A tryptophan, the largest of the amino acids, sits in a loop of the target, a bulb-type lectin domain-containing protein from Clupeocephala, a group of bony fishes. The binder is a nanobody, numbered sequentially along its chain and not by an antibody scheme. All structures and outcomes here are computer predictions, not measurements.

Target sequence: MSKNYLSKNDELRKGDYLMSNNGNFKAIFQEDGNFVLYGWSPLWASDTCGSDAVRVCMQADCNLVMYNGQSEARWHSNSAKGACNMCRLTLTNDGKLLVDKESEKIWNSDESEGRK

Starting nanobody: QVQLVESGGGLVQAGDSLRLSCAASGRDFSDIGMGWFRQALGKEREFVAVINWILDATYYTDSVKGRFTISRDNAKNTVYLQMNSLKPEDTAVYYCARLASTYGREPDSESLYAYWGQGTQVTVSS

Modelled complex:
Amino acid sequence: MSKNYLSKNDELRKGDYLMSNNGNFKAIFQEDGNFVLYGWSPLWASDTCGSDAVRVCMQADCNLVMYNGQSEARWHSNSAKGACNMCRLTLTNDGKLLVDKESEKIWNSDESEGRK
Amino acid sequence: QVQLVESGGGLVQAGDSLRLSCAASGRDFSDIGMGWFRQALGKEREFVAVINWILDATYYTDSVKGRFTISRDNAKNTVYLQMNSLKPEDTAVYYCARLASTYGREPDSESLYAYWGQGTQVTVSS
């Protein structure tokens, strides 16, 4: 079963994805370097097509960051807080990407495109 | 510039089967899925079925569930609509359309589709 979340310090590599628990939404880090949330059509993207990015990391500071092979940032959610034990990226059944810090919702795809 | 060509329409009797084909050509890699719509004489065009190969999902309007099946060949340039147990009310011009890269959540909304075919006539006599 594909998972709908990414725990702190976990990452997505190209071709990896999250799937919502109801199966209606998929967030995939594409081979072209874009991170895209799909429903029946695309709902959100990081807009990083053509970048040299190779991973998307849910960091312990609760920032979601896209890095290249030299660990240079190419995009981020701009959601950094102090370190916490409970940072998580979740793909919800209503088609949103959410970053939580200990149950506090601190970023979501409906309100933000992130920053390069 | 994606071009879509429907084929396989014709005149059949109620209870018969028919398979429509939608062949896509052209240069476009924003390829998410394709759907079928139909328009009966004097009526608005209505959604029939869609396949999304990013999600591996299909969706059908209620009046065709269990009778129609949408599928894609392994070469991925052709989508089919297998229509079984045809009824006179299935008589329409059938159009294929490509899912667009525009935002939307409703698979039966025409606003999610770009690049429409010319249509193929299906006529079901009683």
């Amino acid at each position: 079963m594909s998972k709908n979340y990414l725990s702190k310090n976990d990452e997505l590599r190209k071709g990896d994805y999250l799937m919502s628990n109801n199966g209606n939404f998929k967030a995939i880090f594409q081979e072209d370097g874009n991170f895209v949330l799909y429903g029946w059509s695309p709902l959100w993207a990081s807009d990083t097509c053509g970048s040299d990015a190779v991973r998307v990391c849910m960091q312990a500071d609760c920032n979601l960051v896209m890095y290249n092979g030299q660990s240079e940032a190419r995009w981020h959610s701009n959601s950094a807080k102090g370190a916490c034990n409970m940072c998580r990226l979740t793909l919800t059944n209503d088609g949103k990407l959410l970053v939580d810090k200990e149950s506090e919702k601190i970023w979501n795809s409906d309100e933000s495109e992130g920053r390069k | 510039q994606v071009q879509l060509v429907e084929s396989g329409g014709g005149l059949v009797q109620a209870g018969d089967s028919l398979r429509l084909s939608c062949a896509a050509s052209g240069r476009d890699f924003s390829d998410i899925g394709m759907g079928w719509f139909r328009q009966a004489l004097g009526k608005e065009r209505e959604f029939v079925a869609v396949i999304n190969w990013i999600l591996d999902a299909t969706y059908y309007t209620d009046s065709v569930k269990g009778r129609f099946t949408i599928s894609r060949d392994n070469a991925k340039n052709t989508v089919y609509l297998q229509m079984n147990s045809l009824k006179p009310e299935d008589t329409a011009v059938y159009y294929c359309a490509r899912l667009a890269s525009t935002y939307g959540r409703e698979p039966d909304s025409e606003s999610l589709y770009a690049y429409w075919g010319q249509g193929t006539q299906v006529t079901v006599s009683s």

Each trial makes one or more replacements in the current lead, the best design so far. The starting nanobody holds that place first, though it has no reliable modelled pose on the target.

True or false: A57R and Y59N would together raise the nanobody's predicted affinity? Both lie in CDR2, where neither Ala57 nor Tyr59 has an established contact. False; predicted affinity goes down. Adding a positive charge and giving up an aromatic ring leaves the pose uncertain, so no contacts explain the drop.

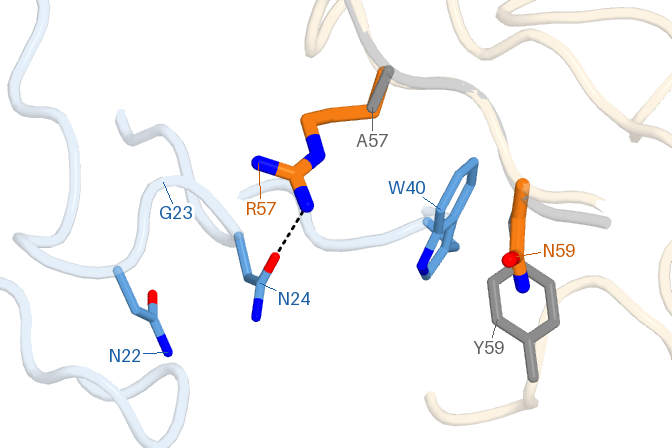
A57R and Y59N near target Asn22, Gly23, Asn24 and Trp40, with old side chains gray, new ones orange and target residues blue. In every panel, a dashed line is a polar contact in that particular model; the text goes by what most predictions agree on, which may be fewer bonds.

How should a variant with V50Y, I51S and L55P in CDR2 and T102A in CDR3 rank against the current lead? None of the old residues has a known partner. It ranks lower in predicted binding and has no dependable pose either. Proline restricts the backbone and serine removes hydrophobic bulk, so CDR2 may be distorted, but no replacement can be singled out.

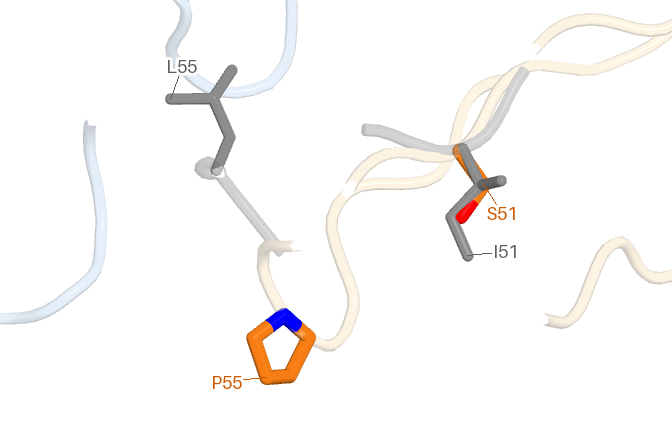
L55P and I51S, with the old binder laid onto the new pose and no target residue close enough to draw.

How does the nanobody bind with V50T and A57G in CDR2 and S101Y and T102D in CDR3? Again, the old side chains cannot be placed on the target. It is predicted to bind more weakly than the current lead. The mix of added flexibility, polarity and bulk yields no settled interface from which to read a cause.

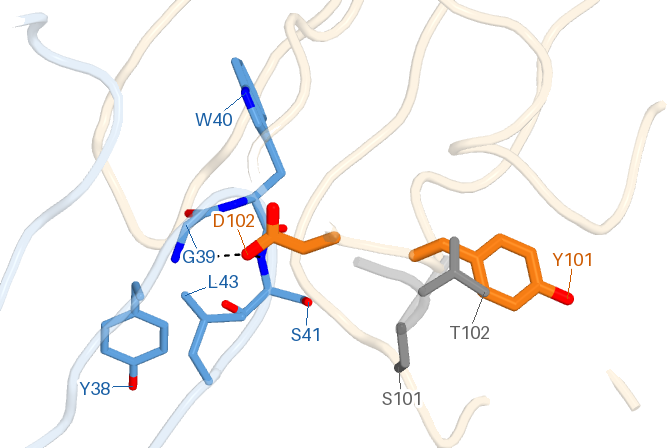
T102D and S101Y near target Tyr38, Gly39, Trp40, Ser41 and Leu43, with the old binder laid onto the new pose.

Would L55V in CDR2, with Y103I, G104I and R105F in CDR3, boost affinity? The outgoing residues have no trustworthy contacts. No; computed affinity falls. A more hydrophobic CDR3 finds no definite place on the target, and the effect of Val55 cannot be separated from the rest.

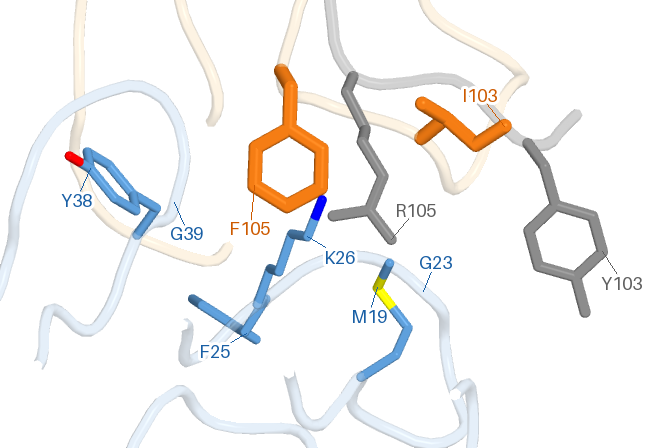
R105F and Y103I near target Met19, Gly23, Phe25, Lys26, Tyr38 and Gly39, with the old binder laid onto the new pose.

Where does Y59D alone rank? It puts a small acid in place of a CDR2 tyrosine with no assigned partner. Its predicted binding is about level with the current lead's. The pose stays unresolved, so this says little about what the position prefers, and the starting nanobody remains the current lead.

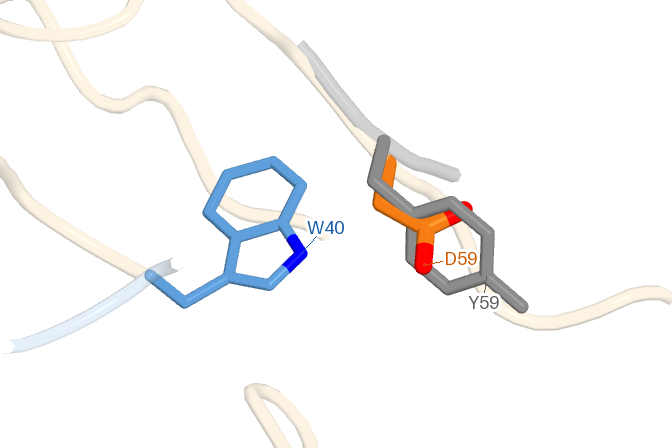
Y59D beside target Trp40.

How do L55V and A57R in CDR2, joined by S101D and A114D in CDR3, affect binding? None of the old residues has a defined contact. The variant is predicted to bind far more tightly and becomes the current lead, carrying all four replacements forward.

A clear pose now appears. The nanobody's Val55 rests against the target's Asn24, Phe25 and Tyr38. Arg57 hydrogen-bonds to target Asn24 and lies against both it and Trp40, as suits a long side chain with a polar tip. Asp101 hydrogen-bonds to target Ser41, while Asp114 makes no lasting contact. L55V and A57R each appeared earlier in a variant that fared worse, so the gain probably depends on the combination.

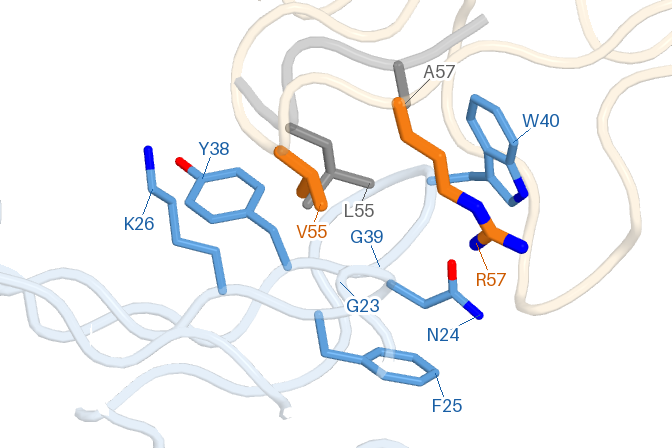
L55V and A57R among target Gly23, Asn24, Phe25, Lys26, Tyr38, Gly39 and Trp40.

True or false: V55H and P107I would improve predicted affinity? Val55 nestles against the target's Asn24, Phe25 and Tyr38, and Pro107 in CDR3 lies on its Trp40. False; predicted affinity drops sharply, and the pose becomes unreliable. Histidine may be too large or polar for the valine's place, and isoleucine lacks the rigid ring that proline sets against tryptophan. Either could be responsible.

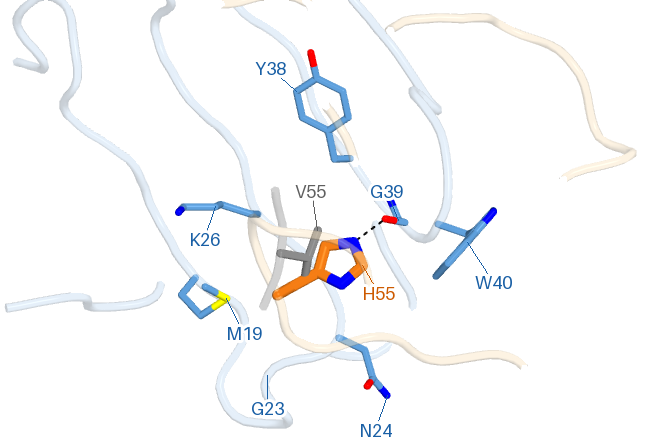
V55H near target Met19, Gly23, Asn24, Lys26, Tyr38, Gly39 and Trp40.

How should V55L with R57S rank? Val55 touches the target's Asn24, Phe25 and Tyr38, while Arg57 bonds to Asn24 and leans on Trp40. The pair ranks far below the current lead in modelled binding.

Leu55 keeps Asn24 and Phe25 and reaches target Lys26 and Gly39, but leaves Tyr38. Ser57 touches only Trp40. Elsewhere, the nanobody's Ile32 moves from target Ser41 to Tyr38 and Pro42, and its Tyr103 also meets Pro42. Its Asp101 loses the bond to Ser41, and its Thr102 comes off Trp40. The binder seems to shift, gaining some packing at the expense of hydrogen bonds.

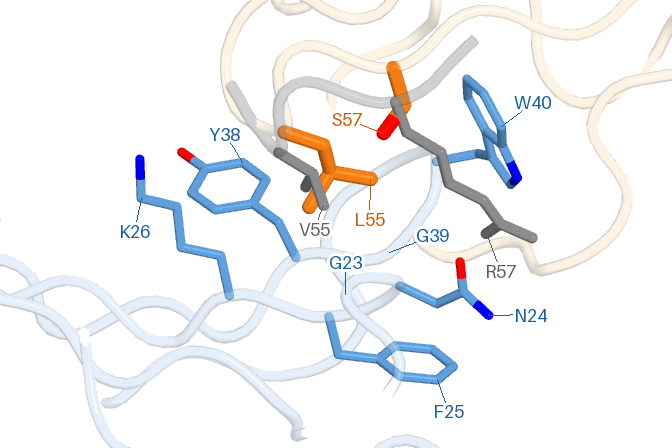
V55L and R57S among target Gly23, Asn24, Phe25, Lys26, Tyr38, Gly39 and Trp40.

How does the variant with I32F, N52V, I54T and V55N bind? In CDR1, Ile32 touches target Ser41. In CDR2, Asn52 sits against target Trp40 and hydrogen-bonds to its backbone, Ile54 meets Tyr38 and bonds through its own backbone to Lys26, and Val55 covers Asn24, Phe25 and Tyr38. The variant is expected to bind far more weakly, and no dependable pose remains. Valine cannot make the asparagine's side-chain bond, and polar residues at 54 and 55 may suit the aromatic patch poorly, though these effects cannot be told apart.

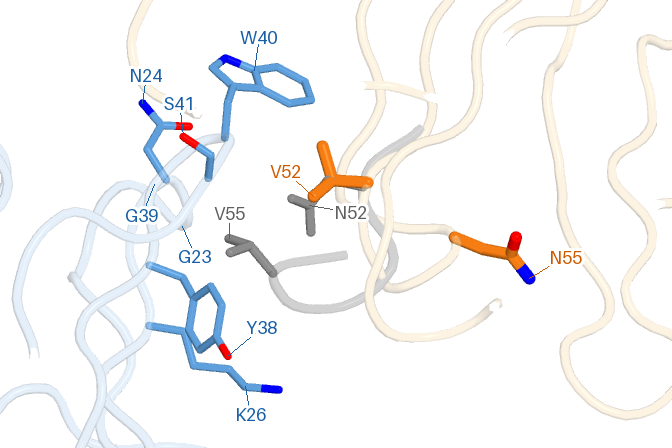
V55N and N52V near target Gly23, Asn24, Lys26, Tyr38, Gly39, Trp40 and Ser41, with the variant laid onto the earlier design's pose.

Would R105L raise affinity? Arg105 in CDR3 only grazes the target's Trp40. No; predicted affinity falls steeply, and the pose is no longer reliable. So faint a contact does not explain the loss. The arginine may support the shape of CDR3 or supply a useful charge.

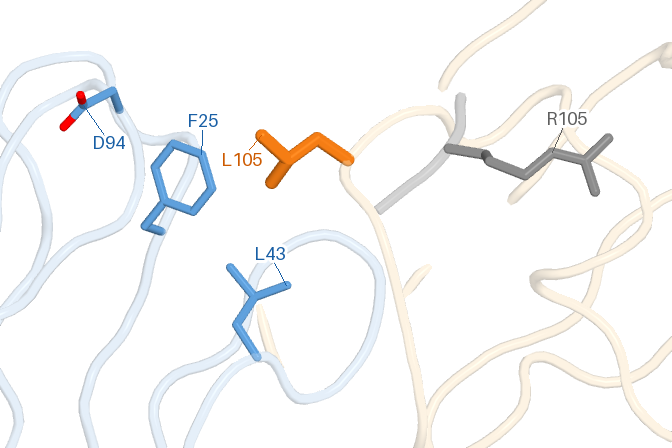
R105L with target Phe25, Leu43 and Asp94.

How should I32L with Y103N rank? Ile32 in CDR1 rests on the target's Ser41, which Tyr103 in CDR3 just brushes. The variant ranks higher in predicted binding and becomes the current lead. Leu32 keeps Ser41 and adds target Tyr38 and Pro42, while Asn103 remains marginal to Ser41. Leucine branches farther from the backbone than isoleucine, which may help it fit against those rings, although the two replacements are not tested separately.

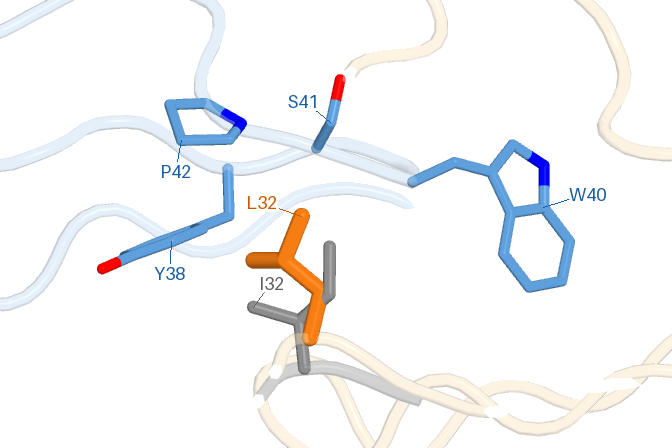
I32L beside target Tyr38, Trp40, Ser41 and Pro42.

How does Y59N affect binding in this setting? Tyr59 of CDR2 now lies against the target's Trp40. The variant is predicted to bind more tightly and takes over as the current lead.

Asn59 still touches Trp40, and new hydrogen bonds form elsewhere, from the nanobody's Arg57 to the backbone of target Asn24 and from its Glu106 to Trp40. The smaller side chain may give these residues room to settle. Such a benefit would need an interface already in place, which could be why Y59N with A57R, and the similarly small Y59D, did not help the starting nanobody.

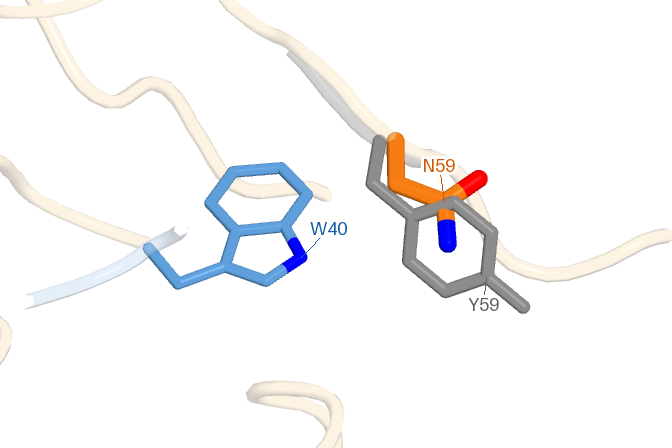
Y59N beside target Trp40.

True or false: V55T and R57I would boost predicted affinity? Val55 now contacts the target's Asn24, Phe25, Lys26 and Tyr38. Arg57 bonds to both the side chain and backbone of Asn24 and lies along Trp40. False; predicted affinity is much lower.

Thr55 keeps Lys26 and Tyr38 and makes a backbone hydrogen bond to Lys26, but gives up Asn24 and Phe25. Ile57 touches Asn24, Phe25 and Trp40 without bonding to them. The nanobody's Leu32 also leaves Tyr38 and Pro42, and its Ile54 loses the bond to Lys26. As with Ser57, packing apparently cannot stand in for the arginine's hydrogen bonds, though both trials also change position 55.

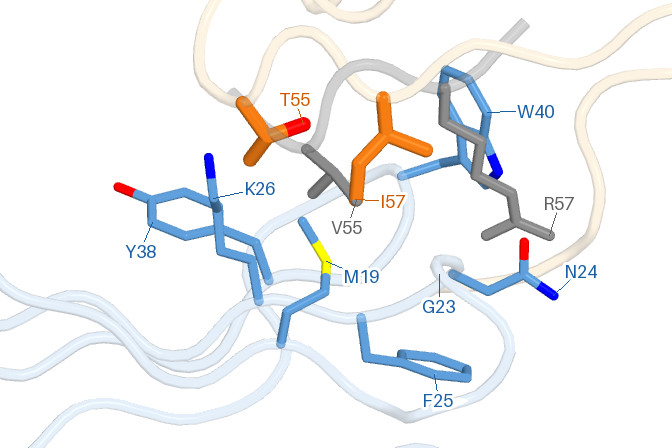
V55T and R57I among target Met19, Gly23, Asn24, Phe25, Lys26, Tyr38 and Trp40.

Where does R57H with E106V rank? Arg57 holds the target's Asn24 and flanks Trp40, to which Glu106 in CDR3 hydrogen-bonds. It ranks far below the current lead in computed binding, with no trustworthy pose. Histidine has less reach than arginine and valine has no polar tip, so bonds from both loops are probably lost.

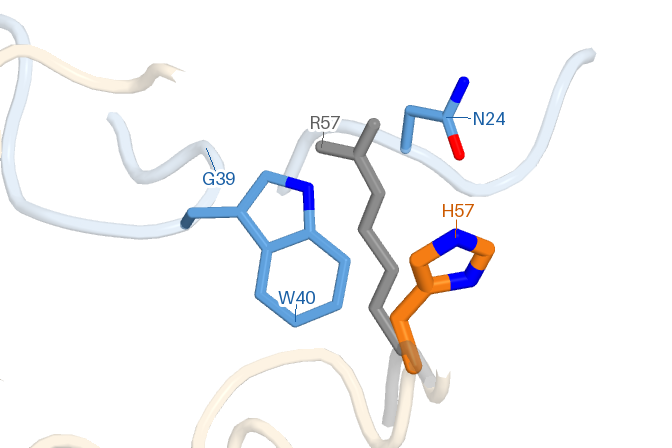
R57H near target Asn24, Gly39 and Trp40.

How does the nanobody bind with I54W and T58Y in CDR2? Ile54 sits against the target's Tyr38 with its backbone bonded to Lys26, and Thr58 makes only glancing contact with Trp40. It is predicted to bind far more weakly than the current lead, and the pose turns uncertain. The large rings may crowd a closely fitted loop, but neither is tested alone.

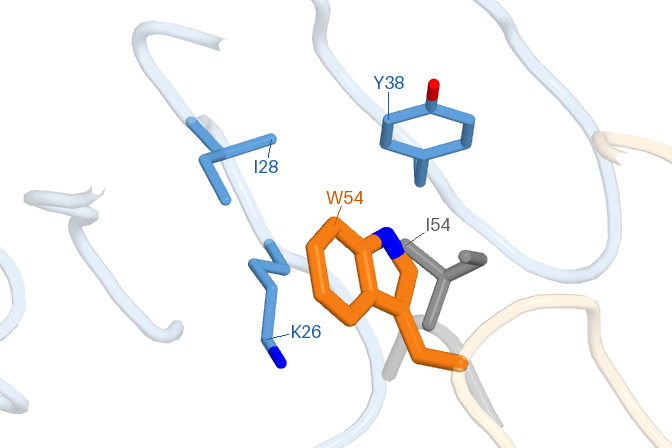
I54W near target Lys26, Ile28 and Tyr38.

The best design overall carries I32L, L55V, A57R, Y59N, S101D, Y103N and A114D. It has a confidently modelled interface and far better predicted binding than the start.

Final nanobody: QVQLVESGGGLVQAGDSLRLSCAASGRDFSDLGMGWFRQALGKEREFVAVINWIVDRTNYTDSVKGRFTISRDNAKNTVYLQMNSLKPEDTAVYYCARLADTNGREPDSESLYDYWGQGTQVTVSS

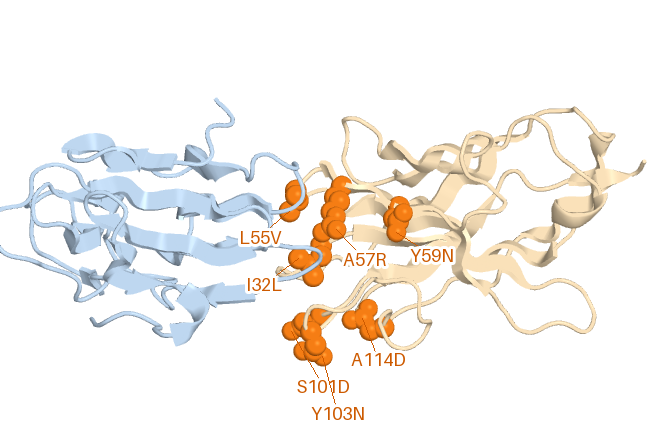
The whole final complex, with the target pale blue, the binder pale orange and side chains that differ from the start as orange spheres.

What does this target want from a binder? The predictions favor surrounding its Trp40 with a mix of packing and hydrogen bonds. The nanobody's Val50, Asn52, Arg57, Asn59, Thr102 and Pro107 all lie against that residue, while Asn52 bonds to its backbone and Glu106 adds a bond from CDR3. At position 59, asparagine is preferred to tyrosine once this arrangement exists.

Around the target's Phe25, Tyr38 and Pro42, the predictions favor modest aliphatic side chains: Leu32, Ile54 and Val55, with the backbone of Ile54 bonded to target Lys26. The target's polar residues call for hydrogen-bonding partners, the long Arg57 for Asn24 and the short Asp101 and Thr102 for Ser41.

They disfavor variants that put bulky rings or polar groups at 54 and 55, or that remove Asn52, Arg57, Glu106 or Pro107, although that evidence comes from combined replacements. R105L is costly on its own in the model, so even a residue with little contact can be worth keeping.